Engineer: The target is the bacterial ribonuclease VapC: MILVDTSAWIDFFRGRRPLAEMVQQSLEANQVAICGPVMTEILRGFKSEKERNVVLPLLEGCRFLSQPDRLWEDAGNCGFHLRRIGKTVKTLDLLIACYAMAHSATILTSDGDFALMKKAGLDIGILP

The starting design is a 63-residue minibinder: EEEEEEEEFTEEELEDFIFLYNVGKFILEKLKKNKSGEKLLEAAKWMVEVAKEAIEEAEKQFQ

Here is the predicted structure of the unmutated complex.
């Protein structure tokens, strides 16, 4: 199961290699999941109603990951620990990482925040 | 509101919609072979249809 983050979705919508091709392959295999934080970022960032109308149906057809029981506490604690080692990452990326861990999903992304989290000891898988 | 925005297409948007239309057709073809993906199959079908309509509308604008 592959949790596609916002950066990878954007690359897919724009045909930007290599992530666009990886997202396509994951969709073809019906392995794509989406979580609430990612959906929120995508919906907020549409350039136009036309873009939204083309893209939104696909997002709604993907597997939607349920909210983990301790999402807020786990994300907050993760951000606290990262800050203590001098790393600051976006709150939404902390939430996404928590969804990935709770659902044993690999994160497909071009965002460096997830590599920082993994190096800091979070048990997350990252593609590419 | 949406009428006031004109909803004009940029060339970049048209290129994006063409990409999504073509990729959507590939996704749809692969999913048809795998019945376990019926929710996503219907979603891909809708994306292809809406992308086609957007392309046709944009092509009128750029004539």
């Amino acid at each position: 199961m592959i949790l596609v983050d916002t950066s990878a979705w954007i690359d897919f919508f724009r045909g930007r290699r290599p992530l666009a091709e990886m997202v396509q392959q994951s969709l073809e295999a019906n392995q794509v999941a989406i979580c609430g934080p990612v959906m929120t970022e995508i919906l907020r960032g549409f350039k136009s109603e036309k873009e939204r109308n083309v893209v939104l149906p696909l997002l709604e057809g993907c597997r939607f990951l349920s909210q983990p029981d301790r999402l807020w506490e786990d994300a907050g604690n993760c951000g606290f620990h990262l800050r203590r080692i001098g790393k600051t990452v976006k709150t939404l990326d902390l939430l996404i990482a928590c969804y990935a861990m709770a659902h044993s999903a690999t994160i497909l992304t071009s965002d460096g925040d997830f590599a920082l989290m993994k190096k800091a000891g979070l048990d997350i898988g990252i593609l590419p | 509101e949406e009428e006031e925005e004109e909803e004009e297409f940029t060339e970049e948007e048209l290129e994006d919609f063409i990409f999504l239309y073509n990729v959507g057709k590939f996704i749809l073809e692969k999913l048809k072979k795998n019945k376990s993906g019926e929710k996503l199959l219907e979603a891909a079908k809708w994306m292809v249809e809406v992308a086609k309509e957007a392309i046709e509308e944009a092509e009128k604008q750029f004539q």

Where do they meet?

Analyst: Two binder helices cover a mostly helical site. The target offers hydrophobic Phe12, Leu27, Val54 and Leu58, alongside charged Arg14, Glu28, Lys50 and Glu51. All structures and binding changes here are computed predictions, not measurements.

Engineer: Take L31M+K39F+A43T+E57D. Binder Lys39 rests on target Gly61, Leu31 and Ala43 graze the site, and Glu57 has no steady partner.

Analyst: This mutant is expected to be a much weaker binder, with no reliable pose. Threonine may crowd target Leu58, but no single swap can be blamed.

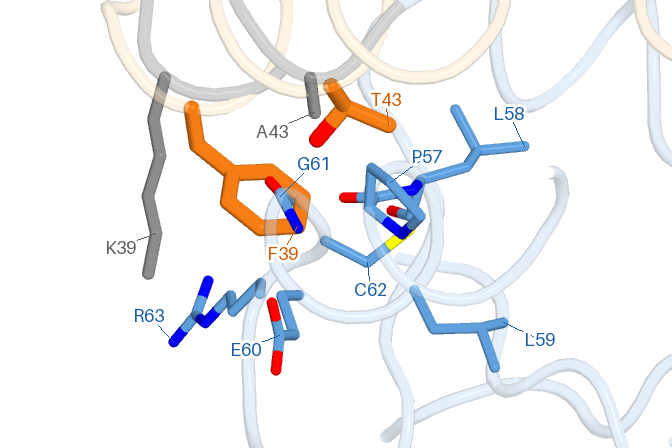
K39F and A43T laid onto the earlier pose near target Pro57 to Arg63, with old side chains gray, new ones orange and target residues blue. Each close-up shows one of several predicted models, with close polar atoms joined by dashes; only those that persist from model to model count as bonds in the text.

Engineer: What about E13V+F17L+L40I+A51I? In the first helix, Glu13 hydrogen-bonds to target Ser48 and Phe17 covers Lys50, Glu51 and Val54. In the second, Leu40 meets target Leu27, Asn30 and Gly61, while Ala51 brushes Val54.

Analyst: The modelled interface deteriorates sharply, leaving the placement uncertain. Even similarly greasy side chains differ in shape, which may spoil the fit.

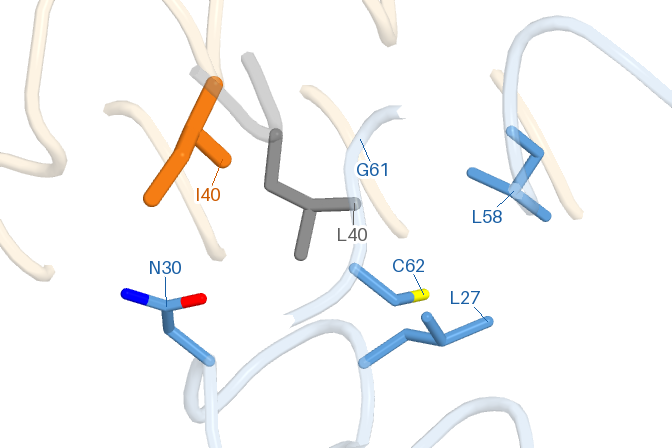
L40I laid onto the earlier pose beside target Leu27, Asn30, Leu58 and Gly61.

Engineer: And F19H+L20E+F26Y+E57D? Binder Phe19 touches target Phe12 and Gly15, and Leu20 touches Phe12 and Val54. Phe26 is marginal and Glu57 free.

Analyst: A far weaker binder is expected, and no clear pose emerges. Putting a carboxylate between two hydrophobic target residues is a plausible cost.

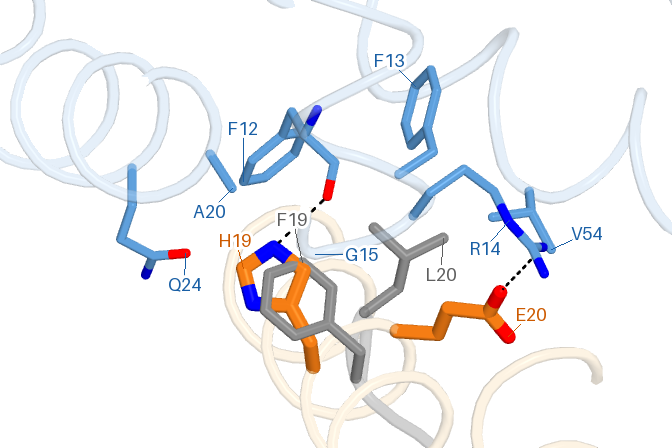
F19H and L20E near target Phe12, Gly15 and Val54.

Engineer: Consider E7S+F9M+K39P+A54P. Loop residues Glu7 and Phe9 contact target Lys50, Glu7 through a salt bridge. Lys39 meets target Gly61, and Ala54 skims Val54.

Analyst: The modelled interface deteriorates greatly, with no dependable pose. Proline lacks a backbone NH, so two of them could distort the second helix.

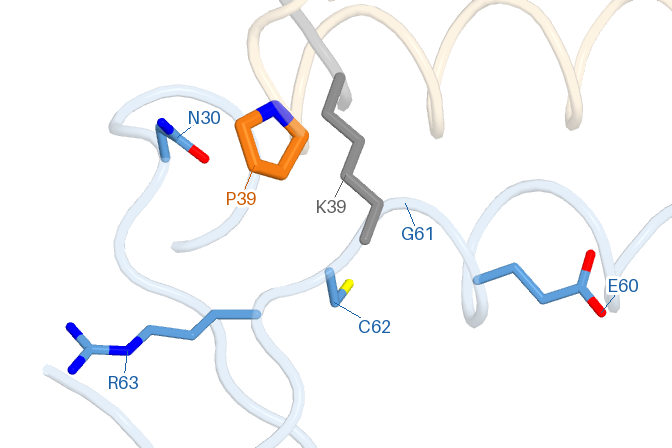
K39P laid onto the earlier pose near target Asn30 and Gly61.

Engineer: How does E2N+W46I+M47S+F62L fare? Second-helix Trp46 lies on target Pro57, and Met47 on Val54 and Leu58. Glu2 and Phe62 make no lasting contact.

Analyst: It is expected to be a stronger binder and becomes the running best. Ile46 keeps target Pro57, while Ser47 touches Leu58 and hydrogen-bonds to Val54's backbone. Smaller side chains may let the helix settle closer, though the credit is shared.

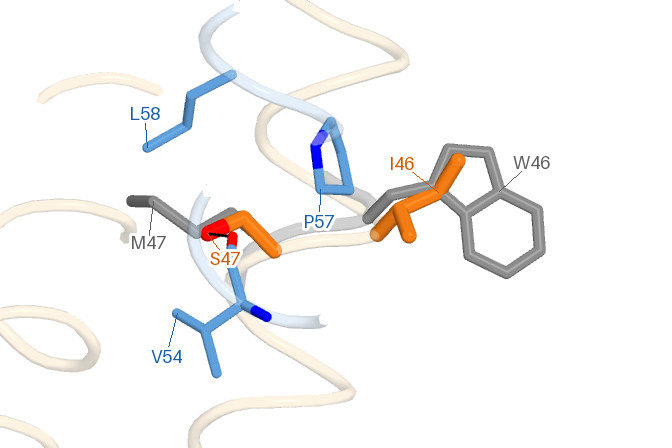
M47S and W46I beside target Val54, Pro57 and Leu58.

Engineer: On that background, take L20F+S36G+K39Y+A51I. Binder Leu20 and Ala51 touch target Val54, with Leu20 also reaching Phe12. Ser36 hydrogen-bonds to target Asn30, and Lys39 to Glu60's backbone.

Analyst: The modelled interface deteriorates badly, and the pose is unresolved. Two enlarged side chains may overfill the space around target Val54.

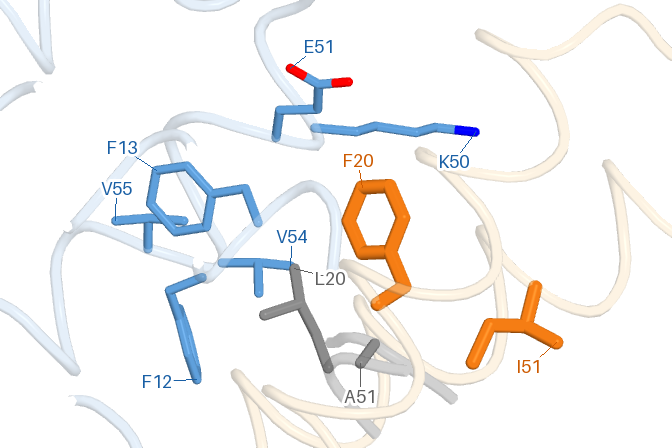
L20F and A51I around target Phe12 and Val54.

Engineer: What of E7V+D16M+N34T+G37N? Binder Glu7 contacts target Ser48 to Lys50, and Asp16 pairs with Arg14. Asn34 and Gly37 graze target Asn30.

Analyst: Expect a much weaker binder. Met16 reaches target Phe13 and Glu51, and Asn37 bonds to Asn30, but Val7 and Thr34 hold nothing. Binder Ile27, Ser36 and Leu40 also lose contacts, suggesting that the fit shifts.

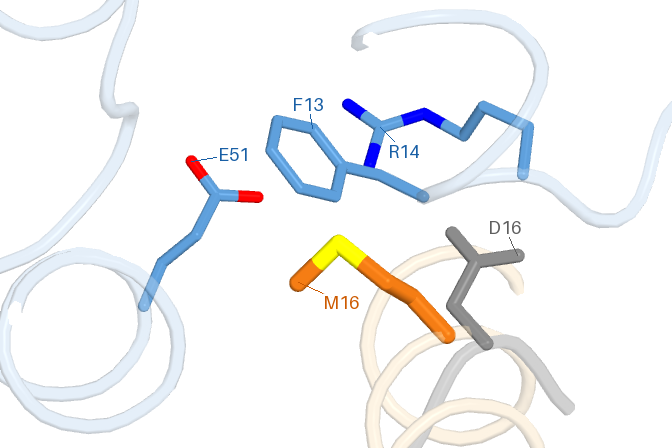
D16M near target Phe13, Arg14 and Glu51.

Engineer: Now D16S+F17Y+V23D+K30R, along the first helix. Asp16 pairs with target Arg14, Phe17 covers Lys50 and Glu51, Val23 meets Phe12 and Gln24, and Lys30 meets Glu28.

Analyst: The modelled interface deteriorates steeply. Ser16 and Tyr17 bond to the backbone of target Phe13 and Glu51, respectively, while Asp23 and Arg30 keep the old partners. Aspartate's charge against target Phe12 may outweigh those new bonds.

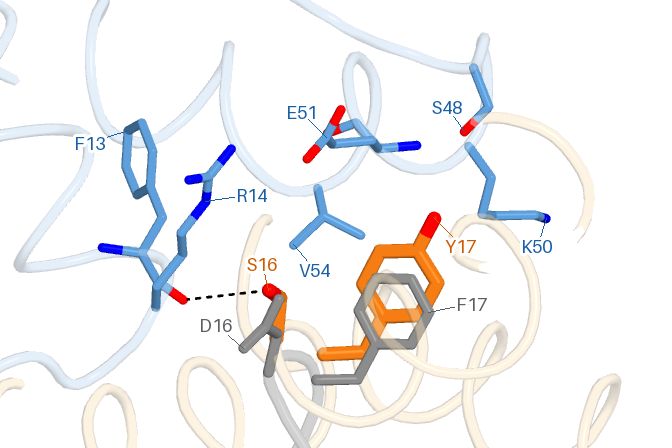
F17Y and D16S near target Phe13, Arg14, Lys50 and Glu51.

Engineer: And F9Y+D16Y+F19Y+G24F? Binder Phe9 touches target Lys50, Asp16 pairs with Arg14, and Phe19 touches Phe12 and Gly15. First-helix Gly24 has no steady partner.

Analyst: The modelled interface improves, making this the running best. Phe24 reaches target Phe12, Val54, Val55 and Leu58. Tyr19 bonds to the backbone of target Phe12 and Gly15, Tyr16 trades the salt bridge for a hydrogen bond to Glu51, and Tyr9 only brushes Lys50. Added hydrophobic burial and hydroxyl bonds probably work together.

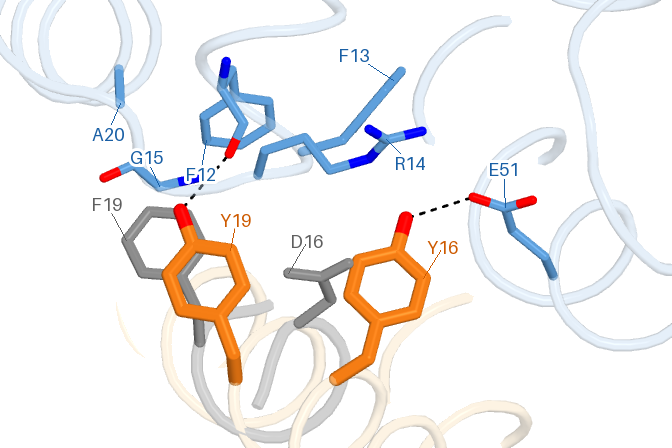
F19Y and D16Y beside target Phe12 to Gly15 and Glu51.

Engineer: From there, consider I27W+K39T+S47F+A54D. Binder Ile27 nestles among target Phe12, Gln24, Leu27 and Glu28. Ser47 bonds to the backbone of target Val54 and Leu58, Lys39 meets Gly61, and Ala54 meets Lys50.

Analyst: This is expected to be a far weaker binder, without a credible pose. Big rings may not fit these close quarters, and phenylalanine cannot make serine's side-chain hydrogen bonds.

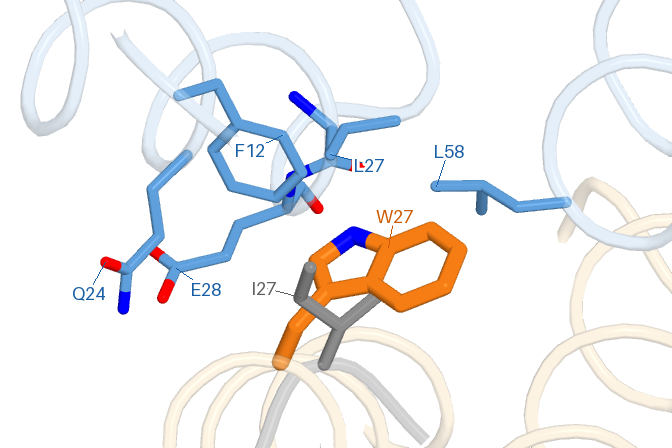
I27W among target Phe12, Gln24, Leu27 and Glu28.

Engineer: What happens with E6N+F24A+A44L+V50A? Binder Phe24 sits in the target's hydrophobic patch, Ala44 grazes Leu58, and Val50 touches Asn53 and Val54. Glu6 is free.

Analyst: The modelled interface holds about level, so the running best stays. Ala24 loses the ring's contacts, Ala50 keeps both partners, and Leu44 packs against target Leu58, perhaps compensating. Phe24 appears dispensable in this combination.

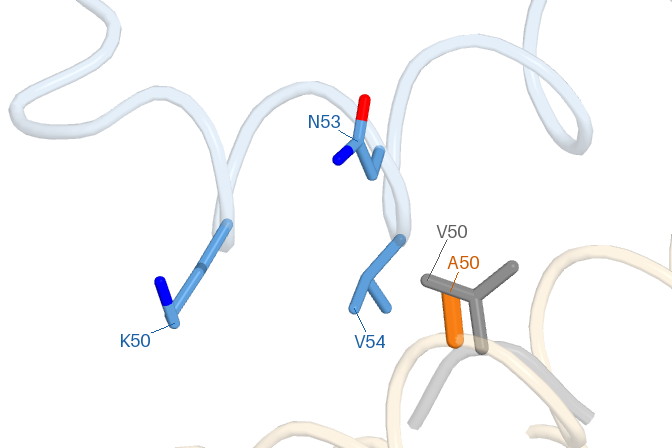
V50A near target Lys50, Asn53 and Val54.

Engineer: Take Y19R+I27N+L31I+K39S. Binder Tyr19 lies along target Phe12 to Gly15, and Ile27 spans Phe12 and Leu27. Leu31 is peripheral, and Lys39 touches target Gly61.

Analyst: The modelled interface deteriorates heavily, with no settled pose. Arginine may be repelled by target Arg14, and asparagine likely suits hydrophobic neighbours poorly.

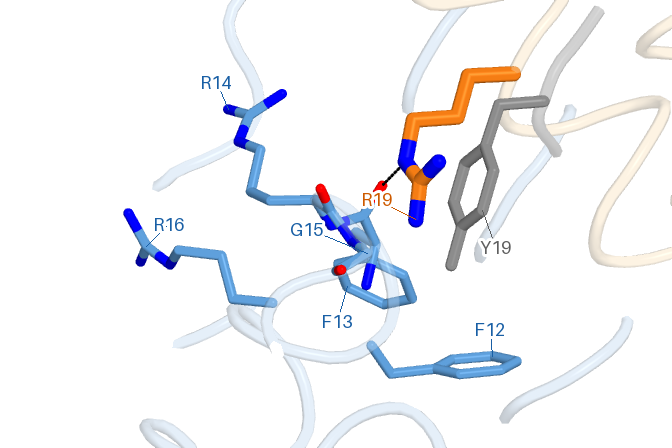
Y19R near target Phe12 to Arg16.

Engineer: How about F17L+F24Y+A51P+E57R? Binder Phe17, Phe24 and Ala51 all touch target Val54, and Glu57 now forms a salt bridge with target Lys50.

Analyst: A weaker binder is expected. Tyr24 bonds to target Val54's backbone, but Leu17 and Pro51 only skim that residue. Arg57 has no partner, and Tyr16 loses target Glu51. Thinner packing and a mid-helix proline could both contribute.

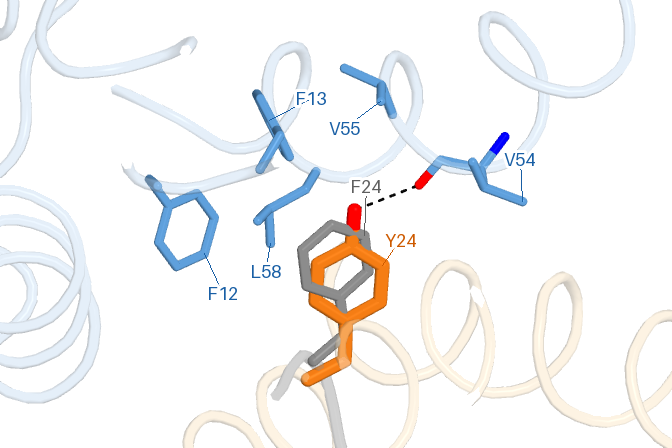
F24Y among target Phe12, Phe13, Val54, Val55 and Leu58.

Engineer: And K39F+V50A+A51L+E57L? Binder Lys39 touches target Gly61, Val50 and Ala51 touch Val54, and Glu57 pairs with Lys50.

Analyst: The modelled interface is essentially unchanged, and the running best stands. Phe39, Ala50 and Leu51 keep those partners. Leu57 drops the salt bridge, but binder Glu13 picks up target Lys50, possibly offsetting the loss.

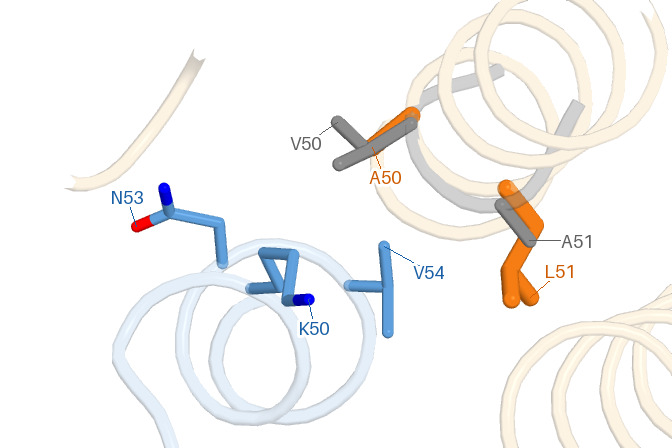
V50A and A51L near target Lys50, Asn53 and Val54.

Engineer: Consider F17W+I27Q+A54R+E57Q. Binder Phe17, Ala54 and Glu57 flank target Lys50, while Ile27 contacts Phe12 and Leu27.

Analyst: Expect a much weaker binder, whose placement is unclear. Adding positive charge near target Lys50 may hurt, as may making position 27 polar.

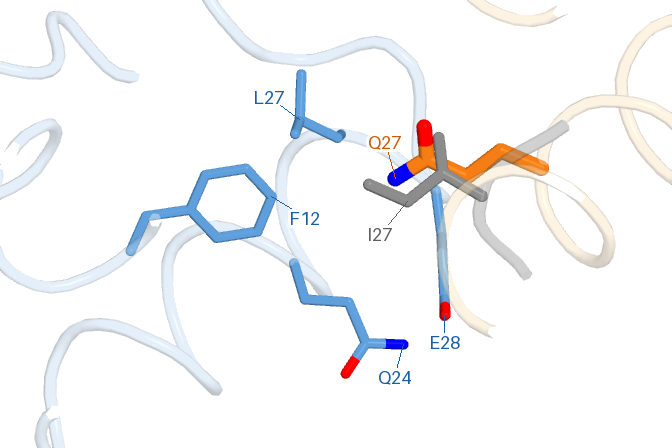
I27Q among target Phe12, Gln24, Leu27 and Glu28.

Engineer: What about F17R+F26A+I27M+L31A? Binder Phe17 covers target Lys50, Glu51 and Val54. Phe26 and Ile27 touch target Glu28, Ile27 also reaches Phe12, and Leu31 grazes Leu27.

Analyst: The modelled interface deteriorates severely. Arg17 retains only the like-charged target Lys50, Met27 gains Leu58 but loses Phe12 and Gln24, and the alanines contribute little. The first helix probably loses grip at both ends.

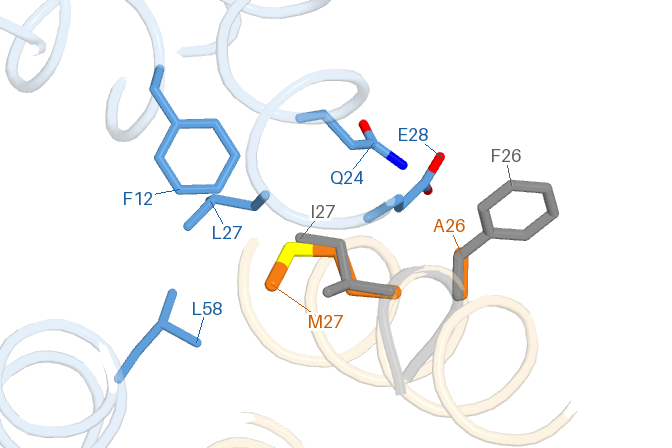
I27M and F26A near target Phe12, Gln24, Leu27, Glu28 and Leu58.

Engineer: Which design comes out best overall?

Analyst: The one combining E2N+W46I+M47S+F62L with F9Y+D16Y+F19Y+G24F. It is expected to be a far stronger binder than the start, with a confidently predicted interface.

Its sequence is: ENEEEEEEYTEEELEYFIYLYNVFKFILEKLKKNKSGEKLLEAAKISVEVAKEAIEEAEKQLQ

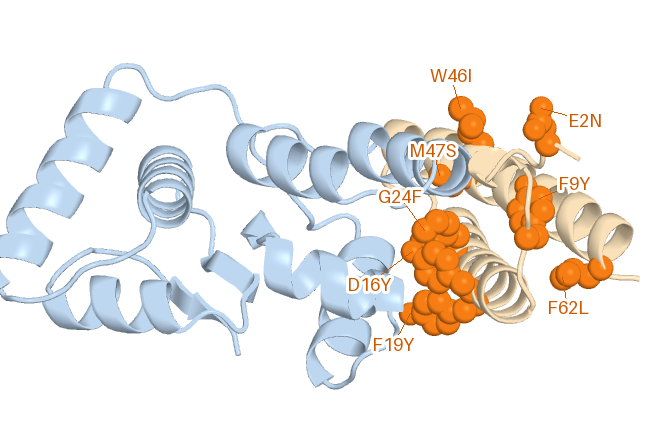
The final complex, with the target pale blue, the binder pale orange and side chains differing from the start as orange spheres.

Engineer: So what does this target want?

Analyst: The predictions favor hydrophobic binder residues Phe17, Leu20, Val23, Ile27 and Leu40 across target Phe12, Leu27, Val54 and Leu58. Phe24 adds packing there, though Ala24 with Leu44 fares similarly. They also favor tyrosines at binder positions 16 and 19, bonding to target Glu51 and the Phe12 and Gly15 backbone, and a small hydroxyl at 47, next to Ile46. Binder positions 39, 50, 51 and 57 tolerate some change.

Since swaps come in groups, the cautions are inferences: avoid charge at binder positions 20 and 23, polar or very bulky residues at 27, prolines within helices, and added positive charge beside target Arg14 or Lys50.